# Reading an antibody interface, one change at a time

Our target is a DUF2492 family protein from the bacterium Candidatus Schmidhempelia bombi; DUF marks a domain of unknown function.

The target sequence: MSHELCLFLIFKYLTKRYKMTSIHGHEVIAMIQENHYQNDKELLEHMNQKFGEHAKFHTCSQSNLSAYELICFLQRRGKVVTTENNVLAINPQRICSH

The site joins helices, strands and loops. Its helical part is rich in acid, with Glu34, Glu42 and Glu45 beside His46, Gln49 and Lys50. Next to it run a loop, Asn35 to Gln38, and strand residues such as Thr83, Val87 and Ala89. Pro92 and Gln93 sit at one edge.

The binder is an antibody Fv, with two chains, VH and VL. The structures and the verdicts you will hear are all computed; nothing has been measured.

The starting design, our first parent: VH: QVQLKESGPGLVAPSQSLSITCTVSGFSLTDYSVNWVRQPPGKGLEWLGMINFFGNTGYNSALKSRLSISKDNSKSQVFLKMNSLHTDDTARYYCARLGRGGSFYWGQGTTLTVSS VL: DIQMTQSPASLSASVGETVTITCRASGNIDNVLAWYQQKQGKSPQLLVYYASFLLDGVPSRFSGSGSGTQYSLKINSLQPEDFGSYYCQHLYSTPLTFGGGTKLEIK

In silico complex, binder last:
Amino acid sequence: MSHELCLFLIFKYLTKRYKMTSIHGHEVIAMIQENHYQNDKELLEHMNQKFGEHAKFHTCSQSNLSAYELICFLQRRGKVVTTENNVLAINPQRICSH
Amino acid sequence: QVQLKESGPGLVAPSQSLSITCTVSGFSLTDYSVNWVRQPPGKGLEWLGMINFFGNTGYNSALKSRLSISKDNSKSQVFLKMNSLHTDDTARYYCARLGRGGSFYWGQGTTLTVSS
Amino acid sequence: DIQMTQSPASLSASVGETVTITCRASGNIDNVLAWYQQKQGKSPQLLVYYASFLLDGVPSRFSGSGSGTQYSLKINSLQPEDFGSYYCQHLYSTPLTFGGGTKLEIK
């Protein structure tokens, strides 16, 4: 997953308002902490099942992200790391309290 | 509050089949995987298999031919089946959910004795 | 499949001593490792997750460390309630295998 592409997508969404049904990125962090994901595709599919394919996500600094864009953002910020075997993990030292 | 509770037959004859039910509460089976682990008397923990939030399963390779895991999301139940029981299958059987940092929330476990 | 080799298999120590239990993985598990304590007749209880983070409520005399394939659980100033069995488990990839366990007995 390209960091430059993730940055472009995040920048395009900086001016958008949060929606009432927007899901906070902390819910996705909790999913990764509490399940084993073999790769980011598996996480993406689970997010689609849990929240719907067209769900939007936000963080403290970003809004109107797709599931894919949120995963990219969390990886870019070092909160989600991909291991050598493509397994997703959370770096607990990078989790903000809010 | 997250809880898992195992329920099984207690005593089964060799060559018969085991069926154990894990009833969960405090979470949805569409959100979390459930794992099965056993512990023979006086011995260590052995991972048996899992069923994930999609219903996909994985099994301990040594036991794969005899194991089947399934679930009913609406009843909050996960089922472990094991065929062709041997006395070595005598153990305490646990169901467990992943929790913080890739660790388990454990059920209380249920004892299976395989004896003629 | 990644195997976990845990040592020692048993350990006797006195109250107040410091003990160390080790686990070696047969391949890199990137700190995706938990440590459990099990009292006789009870379910295992989580102590440490992600190799080094203590579960809330676990006494600070417990600490986990390691990386790659080598991991340790250290218990400083051993207390009577600390004896029992200890297990590591990797959760890096299925199968989610356990170490063989360490029985900690108080002298």

Numbers run sequentially along each chain. Binder residues always carry VH or VL; the others belong to the target.

## VH loops on the helix, VL loops at the edge

In the starting model, VH covers the acidic helix and the loop after it, while VL reaches the strands and Pro92.

The first step puts tyrosine in place of VH Asn52 and leucine in place of VL Tyr50. Together they are predicted to be damaging, and the parent stays. VH Asn52, in CDR-H2, hydrogen-bonds to Glu42, and VL Tyr50, in CDR-L2, lies against Pro92. With both replaced, the model no longer settles on a binding pose. One likely factor is that leucine gives up the aromatic ring facing the proline.

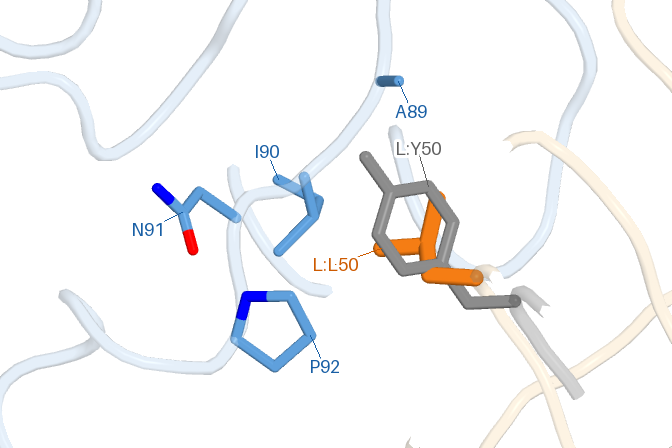
Leucine in place of VL Tyr50, near target residues Ala89, Ile90, Asn91 and Pro92; old side chain gray, new one orange, target blue. Here and below, any dashes link polar atoms that lie close in one sampled model; only those that persist from model to model count as bonds in the text.

Next, in CDR-L3, serine comes in place of VL Leu91 and asparagine in place of VL Tyr92. This pair is also predicted to be damaging, so we keep the parent. VL Leu91 bonds to His36 through its backbone, and VL Tyr92 packs against Thr83 and Asn85. Both new side chains are smaller and more polar, which probably costs packing.

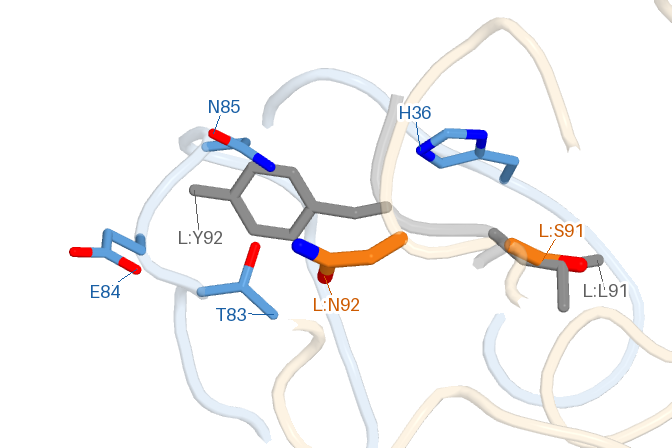
Asparagine in place of VL Tyr92 and serine in place of VL Leu91, with target residues His36, Thr83, Glu84 and Asn85.

Now three VH changes: asparagine in place of Asp31, arginine in place of Tyr32 and valine in place of Leu98. The trio is predicted to be damaging; the parent is unchanged. VH Asp31 makes a backbone hydrogen bond to Asn35, VH Tyr32 bonds to and packs on Glu34, and VH Leu98 packs across Glu34, Asn35 and His36. An arginine near Glu34 looks sensible on charge alone, yet the prediction is unfavorable. The contacts don't tell us which change is responsible.

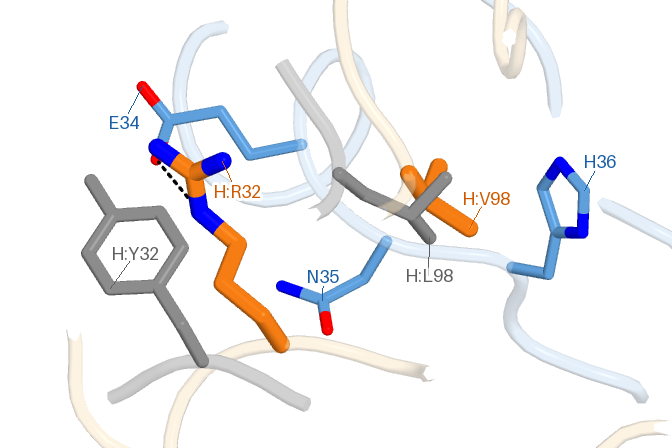
Valine in place of VH Leu98 and arginine in place of VH Tyr32, with target residues Glu34, Asn35 and His36.

The following step combines isoleucine in place of VH Asn52, glutamine in place of VH Gly101 and leucine in place of VL Phe53. It too is predicted to be damaging, and the parent holds. VH Asn52 is again the partner of Glu42, and isoleucine's side chain cannot hydrogen-bond, a plausible part of the loss. VH Gly101 makes only slight contact with Gln33, while VL Phe53 packs on Pro92 and Gln93.

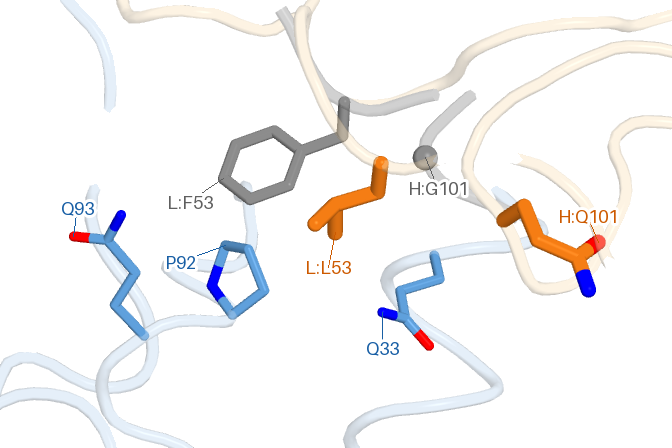
Leucine in place of VL Phe53 and glutamine in place of VH Gly101, with target residues Gln33, Pro92 and Gln93.

Staying on VL, we try serine in place of Asn31 and arginine in place of Phe53. The prediction is damaging, and the parent remains. VL Asn31 has no steady contact with the target, so the interface says little about it. At VL Phe53, arginine swaps an aromatic ring for a flexible charged chain, probably a poorer match for Pro92.

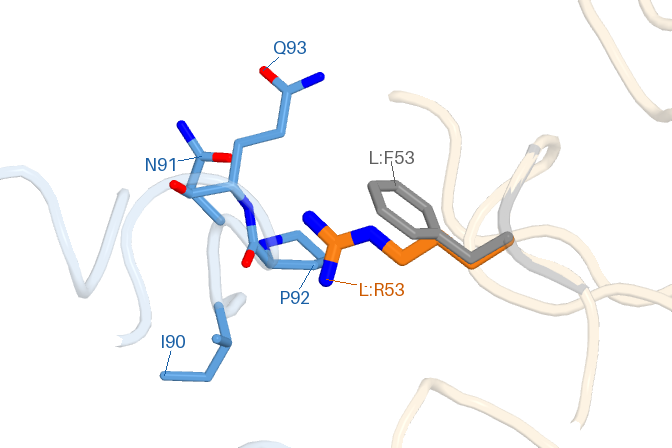
Arginine in place of VL Phe53, laid onto the earlier design's pose, with target residues Ile90, Asn91, Pro92 and Gln93.

## The VH loops from Gln33 to Gln49

This step brings proline in place of VH Ser33, lysine in place of VH Leu98 and phenylalanine in place of VL Tyr92. The combination is predicted to be damaging, leaving the parent as it was. VH Ser33 holds Asn35 through its backbone, and proline's rigid ring may disturb that. VL Tyr92 would keep its ring but lose its hydroxyl. No single change can be blamed.

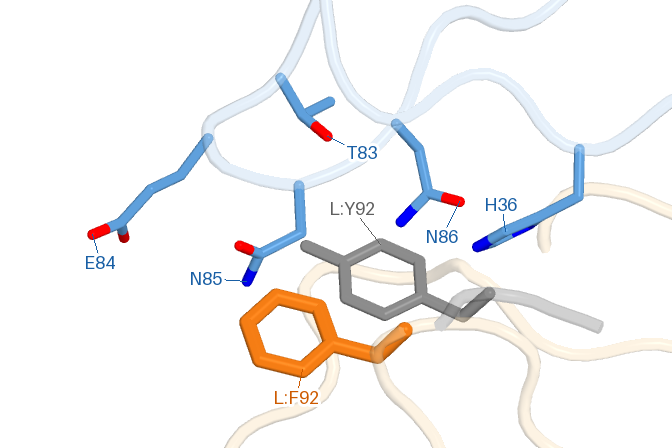
Phenylalanine in place of VL Tyr92, with target residues His36, Thr83, Glu84, Asn85 and Asn86.

In CDR-H3, histidine goes in place of VH Arg97 and aspartate in place of VH Gly101. Once more the prediction is damaging, and the parent stands. Both original residues touch the target only lightly, at Glu34 and Gln33. The new residues remove most of one positive charge and add a negative one, which seems a poor trade beside Glu34.

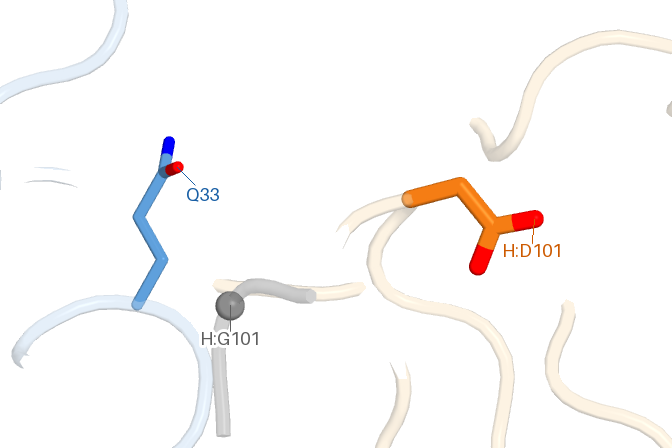
Aspartate in place of VH Gly101, laid onto the earlier design's pose, with target residue Gln33.

Consider isoleucine in place of VH Ser33, leucine in place of VH Phe54 and glutamate in place of VL Asp30. This set is predicted to be advantageous and becomes the new parent. VH Ile33 now packs on His36, where serine offered only a backbone bond to Asn35. VH Leu54 keeps Glu45 and Gln49 but drops His46. VL Glu30 packs on Thr83, though its charge sits uncomfortably near Glu84. The added greasy surface at VH 33 may help, but the three changes are not separated.

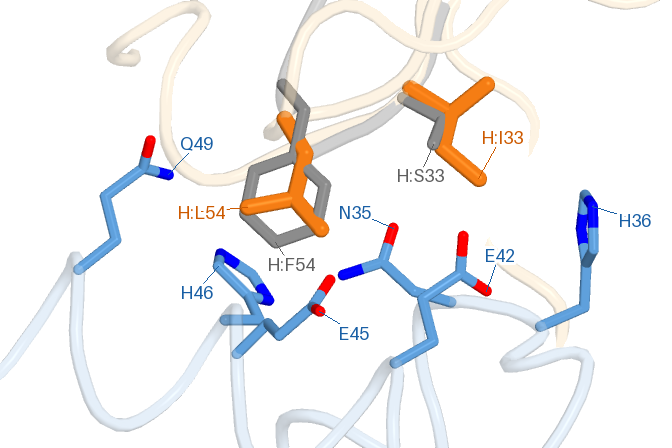
Leucine in place of VH Phe54 and isoleucine in place of VH Ser33, with target residues Asn35, His36, Glu42, Glu45, His46 and Gln49.

From that parent, leucine is tried in place of VH Phe53 and in place of VL Tyr92. The pair is predicted to be strongly damaging, so the parent is kept. VH Phe53 packs on Asn35, Tyr37, Glu42 and His46, and its backbone bonds to Gln49; VL Tyr92 packs on Asn85. Each change removes an aromatic ring from a contact, a likely shared weakness.

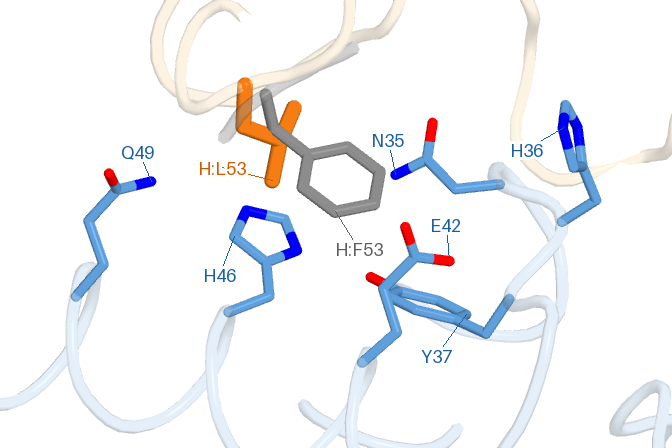
Leucine in place of VH Phe53, laid onto the earlier design's pose, with target residues Asn35, His36, Tyr37, Glu42, His46 and Gln49.

## VL loops beside the strands

Three changes come next: aspartate in place of VH Asn56, leucine in place of VL Tyr50 and isoleucine in place of VL Leu91. They are predicted to be strongly damaging, and the parent doesn't move. In this parent, VH Asn56 grazes Glu42, VL Leu91 grazes His36, and VL Tyr50 has no steady contact. Aspartate would bring a negative charge towards Glu42, which probably hurts, but such light contacts can't explain the size of the drop.

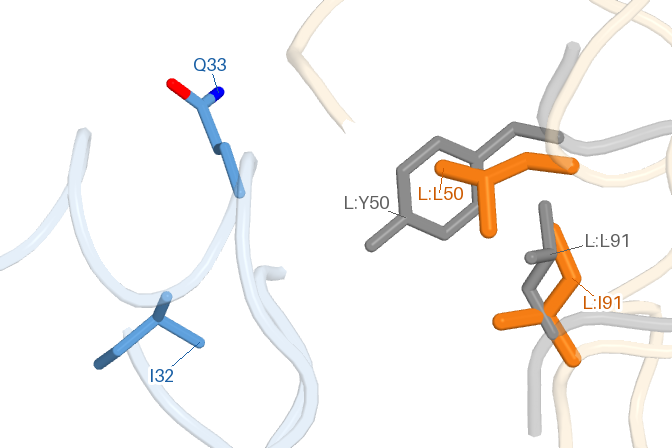
Leucine in place of VL Tyr50 and isoleucine in place of VL Leu91, laid onto the earlier design's pose, with target residues Ile32 and Gln33.

Then lysine is placed in VH in place of Gly101, with leucine again in place of VL Tyr92. The outcome is predicted to be strongly damaging; we return to the parent. VH Gly101 now shares a backbone-to-backbone hydrogen bond with Gln33, and a long side chain may not fit there. VL Tyr92 again stands to lose its aromatic contact with Asn85.

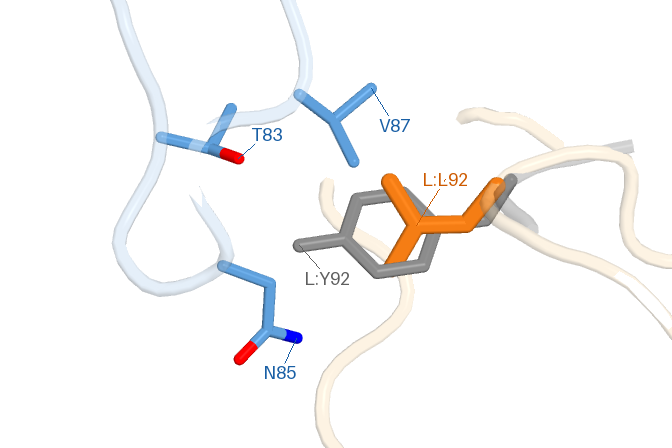
Leucine in place of VL Tyr92, laid onto the earlier design's pose, with target residues Thr83, Asn85 and Val87.

Two VL changes follow, leucine in place of Val32 and tyrosine in place of Phe53. Together they are predicted to be strongly advantageous, and they form the new parent. Neither original residue has a steady contact in the preceding parent. Now VL Leu32 packs on Val87, and VL Tyr53 on Pro92 and Gln93. The gain outweighs the loss of VH Gly101's bond to Gln33. Larger side chains reaching the target are a reasonable explanation, with the credit shared.

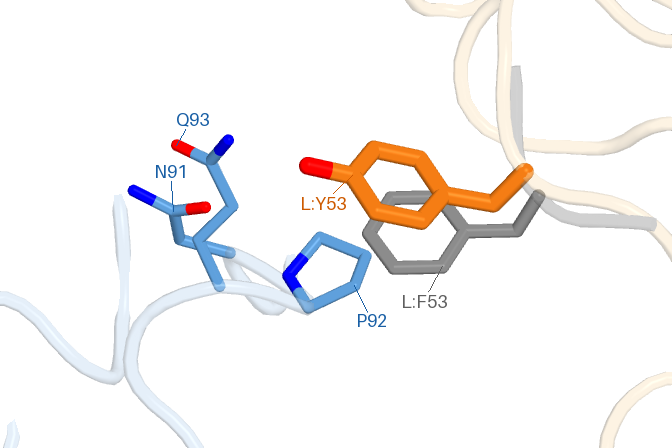
Tyrosine in place of VL Phe53, with the old binder laid onto the new pose and target residues Asn91, Pro92 and Gln93.

## CDR-H3 and its neighbours

Back on VH, phenylalanine takes the place of Gly58 and threonine the place of Leu98. The pair is predicted to be advantageous and is carried forward as the parent. VH Phe58 gains packing on Gln38. VH Thr98 trades packing on Glu34 for side-chain hydrogen bonds to the backbone of Glu34 and to Asn35. Nearby, VH Arg97 forms a salt bridge with Glu34, and VH Arg100 and Gly101 make backbone bonds with Gln33, while VH Tyr32 loses its bond to Glu34. Threonine's polarity suits this stretch, though we can't divide the benefit.

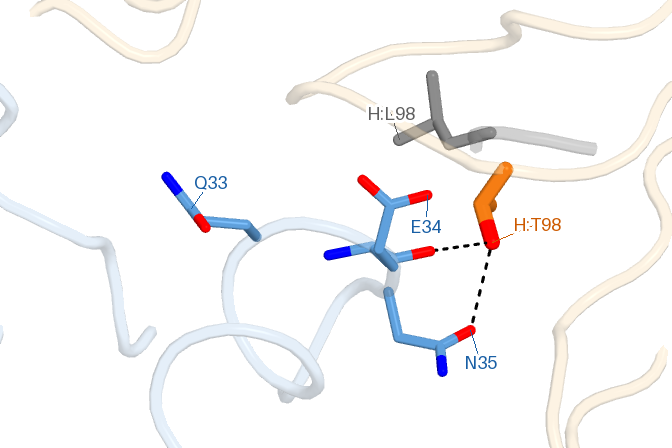
Threonine in place of VH Leu98, with target residues Gln33, Glu34 and Asn35.

We next see glycine restored in place of VH Phe58, alongside tyrosine in place of VH Arg100. This is predicted to be tolerated, with no clear difference, so the parent stays. Packing on Gln38 disappears, as does VH Arg100's salt bridge with Glu34. In return, VH Tyr100 packs on Gln33 and Glu34, VH Tyr32 regains its bond to Glu34, and VL Tyr50 reaches Ala89 and Ile90. The gains and losses seem to balance.

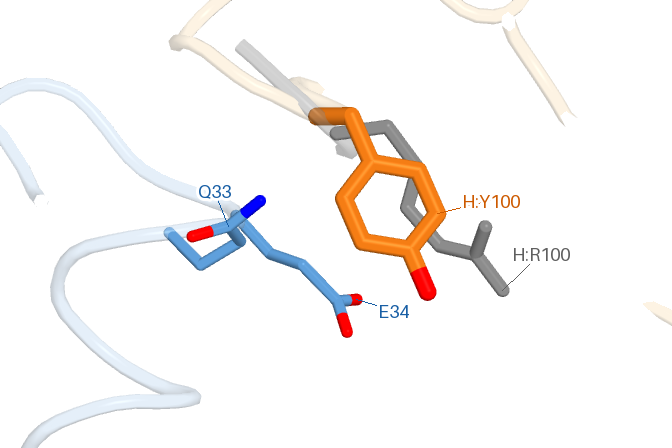
Tyrosine in place of VH Arg100, with target residues Gln33 and Glu34.

Now take glutamate in place of VH Ile33, alanine in place of VH Phe104 and serine in place of VL Leu91. The trio is predicted to be strongly damaging, and the parent is retained. VH Ile33 packs on His36 and bonds to Asn35 through its backbone; a charged side chain probably forfeits the greasy packing. VH Phe104 has no steady target contact, so any role it plays must be indirect.

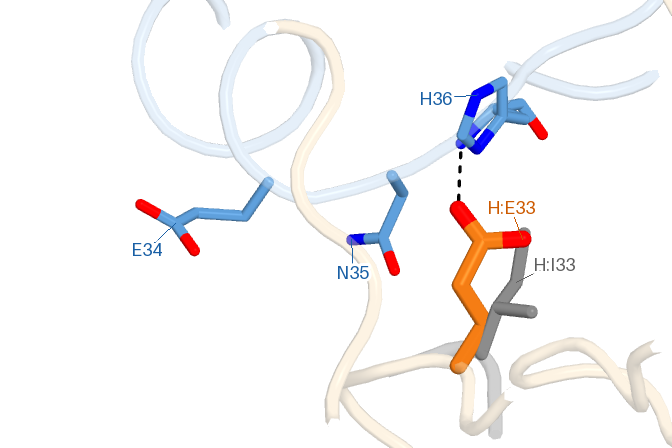
Glutamate in place of VH Ile33, with target residues Glu34, Asn35 and His36.

Alanine in place of VH Phe104 returns, with serine in place of both VL Asn31 and VL Leu91. Again the prediction is strongly damaging, and the parent is untouched. Only VL Leu91 meets the target, and lightly, at His36 and Val87. Direct contacts therefore don't account for so large a loss; VH Phe104 may help support the loops.

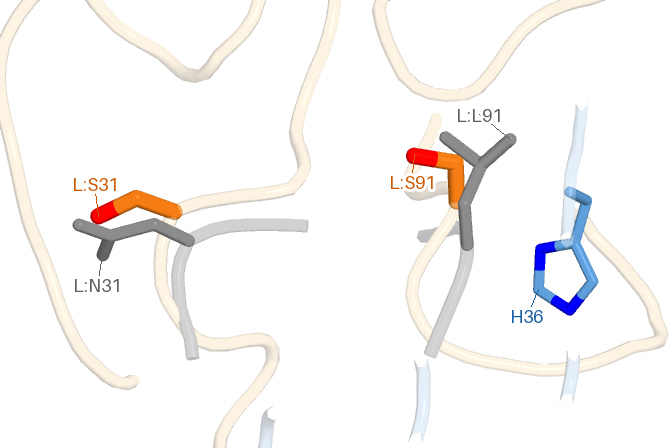
Serine in place of VL Leu91 and of VL Asn31, with target residue His36.

One more step puts leucine back in place of VH Thr98, with leucine in place of VL Tyr50 and serine in place of VL Leu91. It is predicted to be strongly damaging, and the parent stands. Leucine cannot replace the side-chain hydrogen bonds of VH Thr98 to Glu34 and Asn35, and VL Tyr50 would lose its ring against Pro92. Either could contribute.

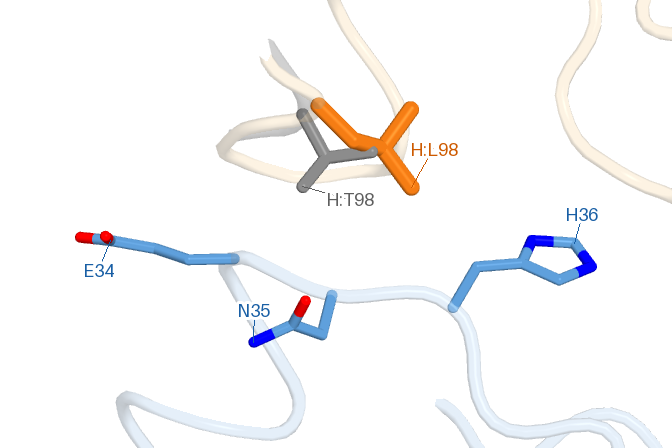
Leucine in place of VH Thr98, with target residues Glu34, Asn35 and His36.

## The whole interface

The overall best is therefore the parent carrying VH Ile33, Leu54, Phe58 and Thr98 with VL Glu30, Leu32 and Tyr53. It is predicted to be far better than the starting design.

Its sequence: VH: QVQLKESGPGLVAPSQSLSITCTVSGFSLTDYIVNWVRQPPGKGLEWLGMINFLGNTFYNSALKSRLSISKDNSKSQVFLKMNSLHTDDTARYYCARTGRGGSFYWGQGTTLTVSS VL: DIQMTQSPASLSASVGETVTITCRASGNIENLLAWYQQKQGKSPQLLVYYASYLLDGVPSRFSGSGSGTQYSLKINSLQPEDFGSYYCQHLYSTPLTFGGGTKLEIK

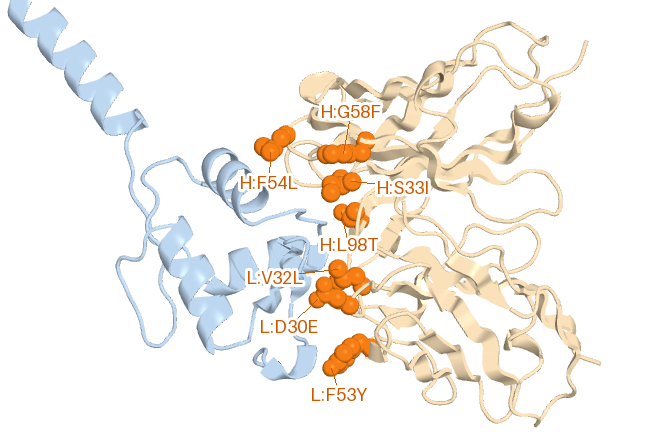
The whole final complex, target pale blue and binder pale orange, with side chains that differ from the start as orange spheres.

## What this target wants from a binder

At the helix and the loop after it, the predictions favor an aromatic residue at VH 53, spanning Asn35 to His46, and asparagine at VH 52 for Glu42. They favor a greasy side chain at VH 33, against His36; proline and glutamate there both sit in losing combinations.

In CDR-H3, threonine at VH 98 looks best placed to bond with Glu34 and Asn35. Arginines at VH 97 and 100 answer the charge of Glu34, though tyrosine at 100 is tolerated when VH 58 returns to glycine. Keep glycine at VH 101: glutamine, aspartate and lysine all appear in damaging sets.

On VL, the predictions favor tyrosine at 50 and 53 for Pro92, tyrosine at 92 for Thr83 and Asn85, and leucine at 32 for Val87. Leucine at VL 91 is also best left alone, despite its light contact.

Avoid adding negative charge near the glutamates, though VL Glu30 shows this is no absolute rule. Avoid trimming VH Phe104 as well. Most changes were tested in company, so treat these as leanings to test one at a time.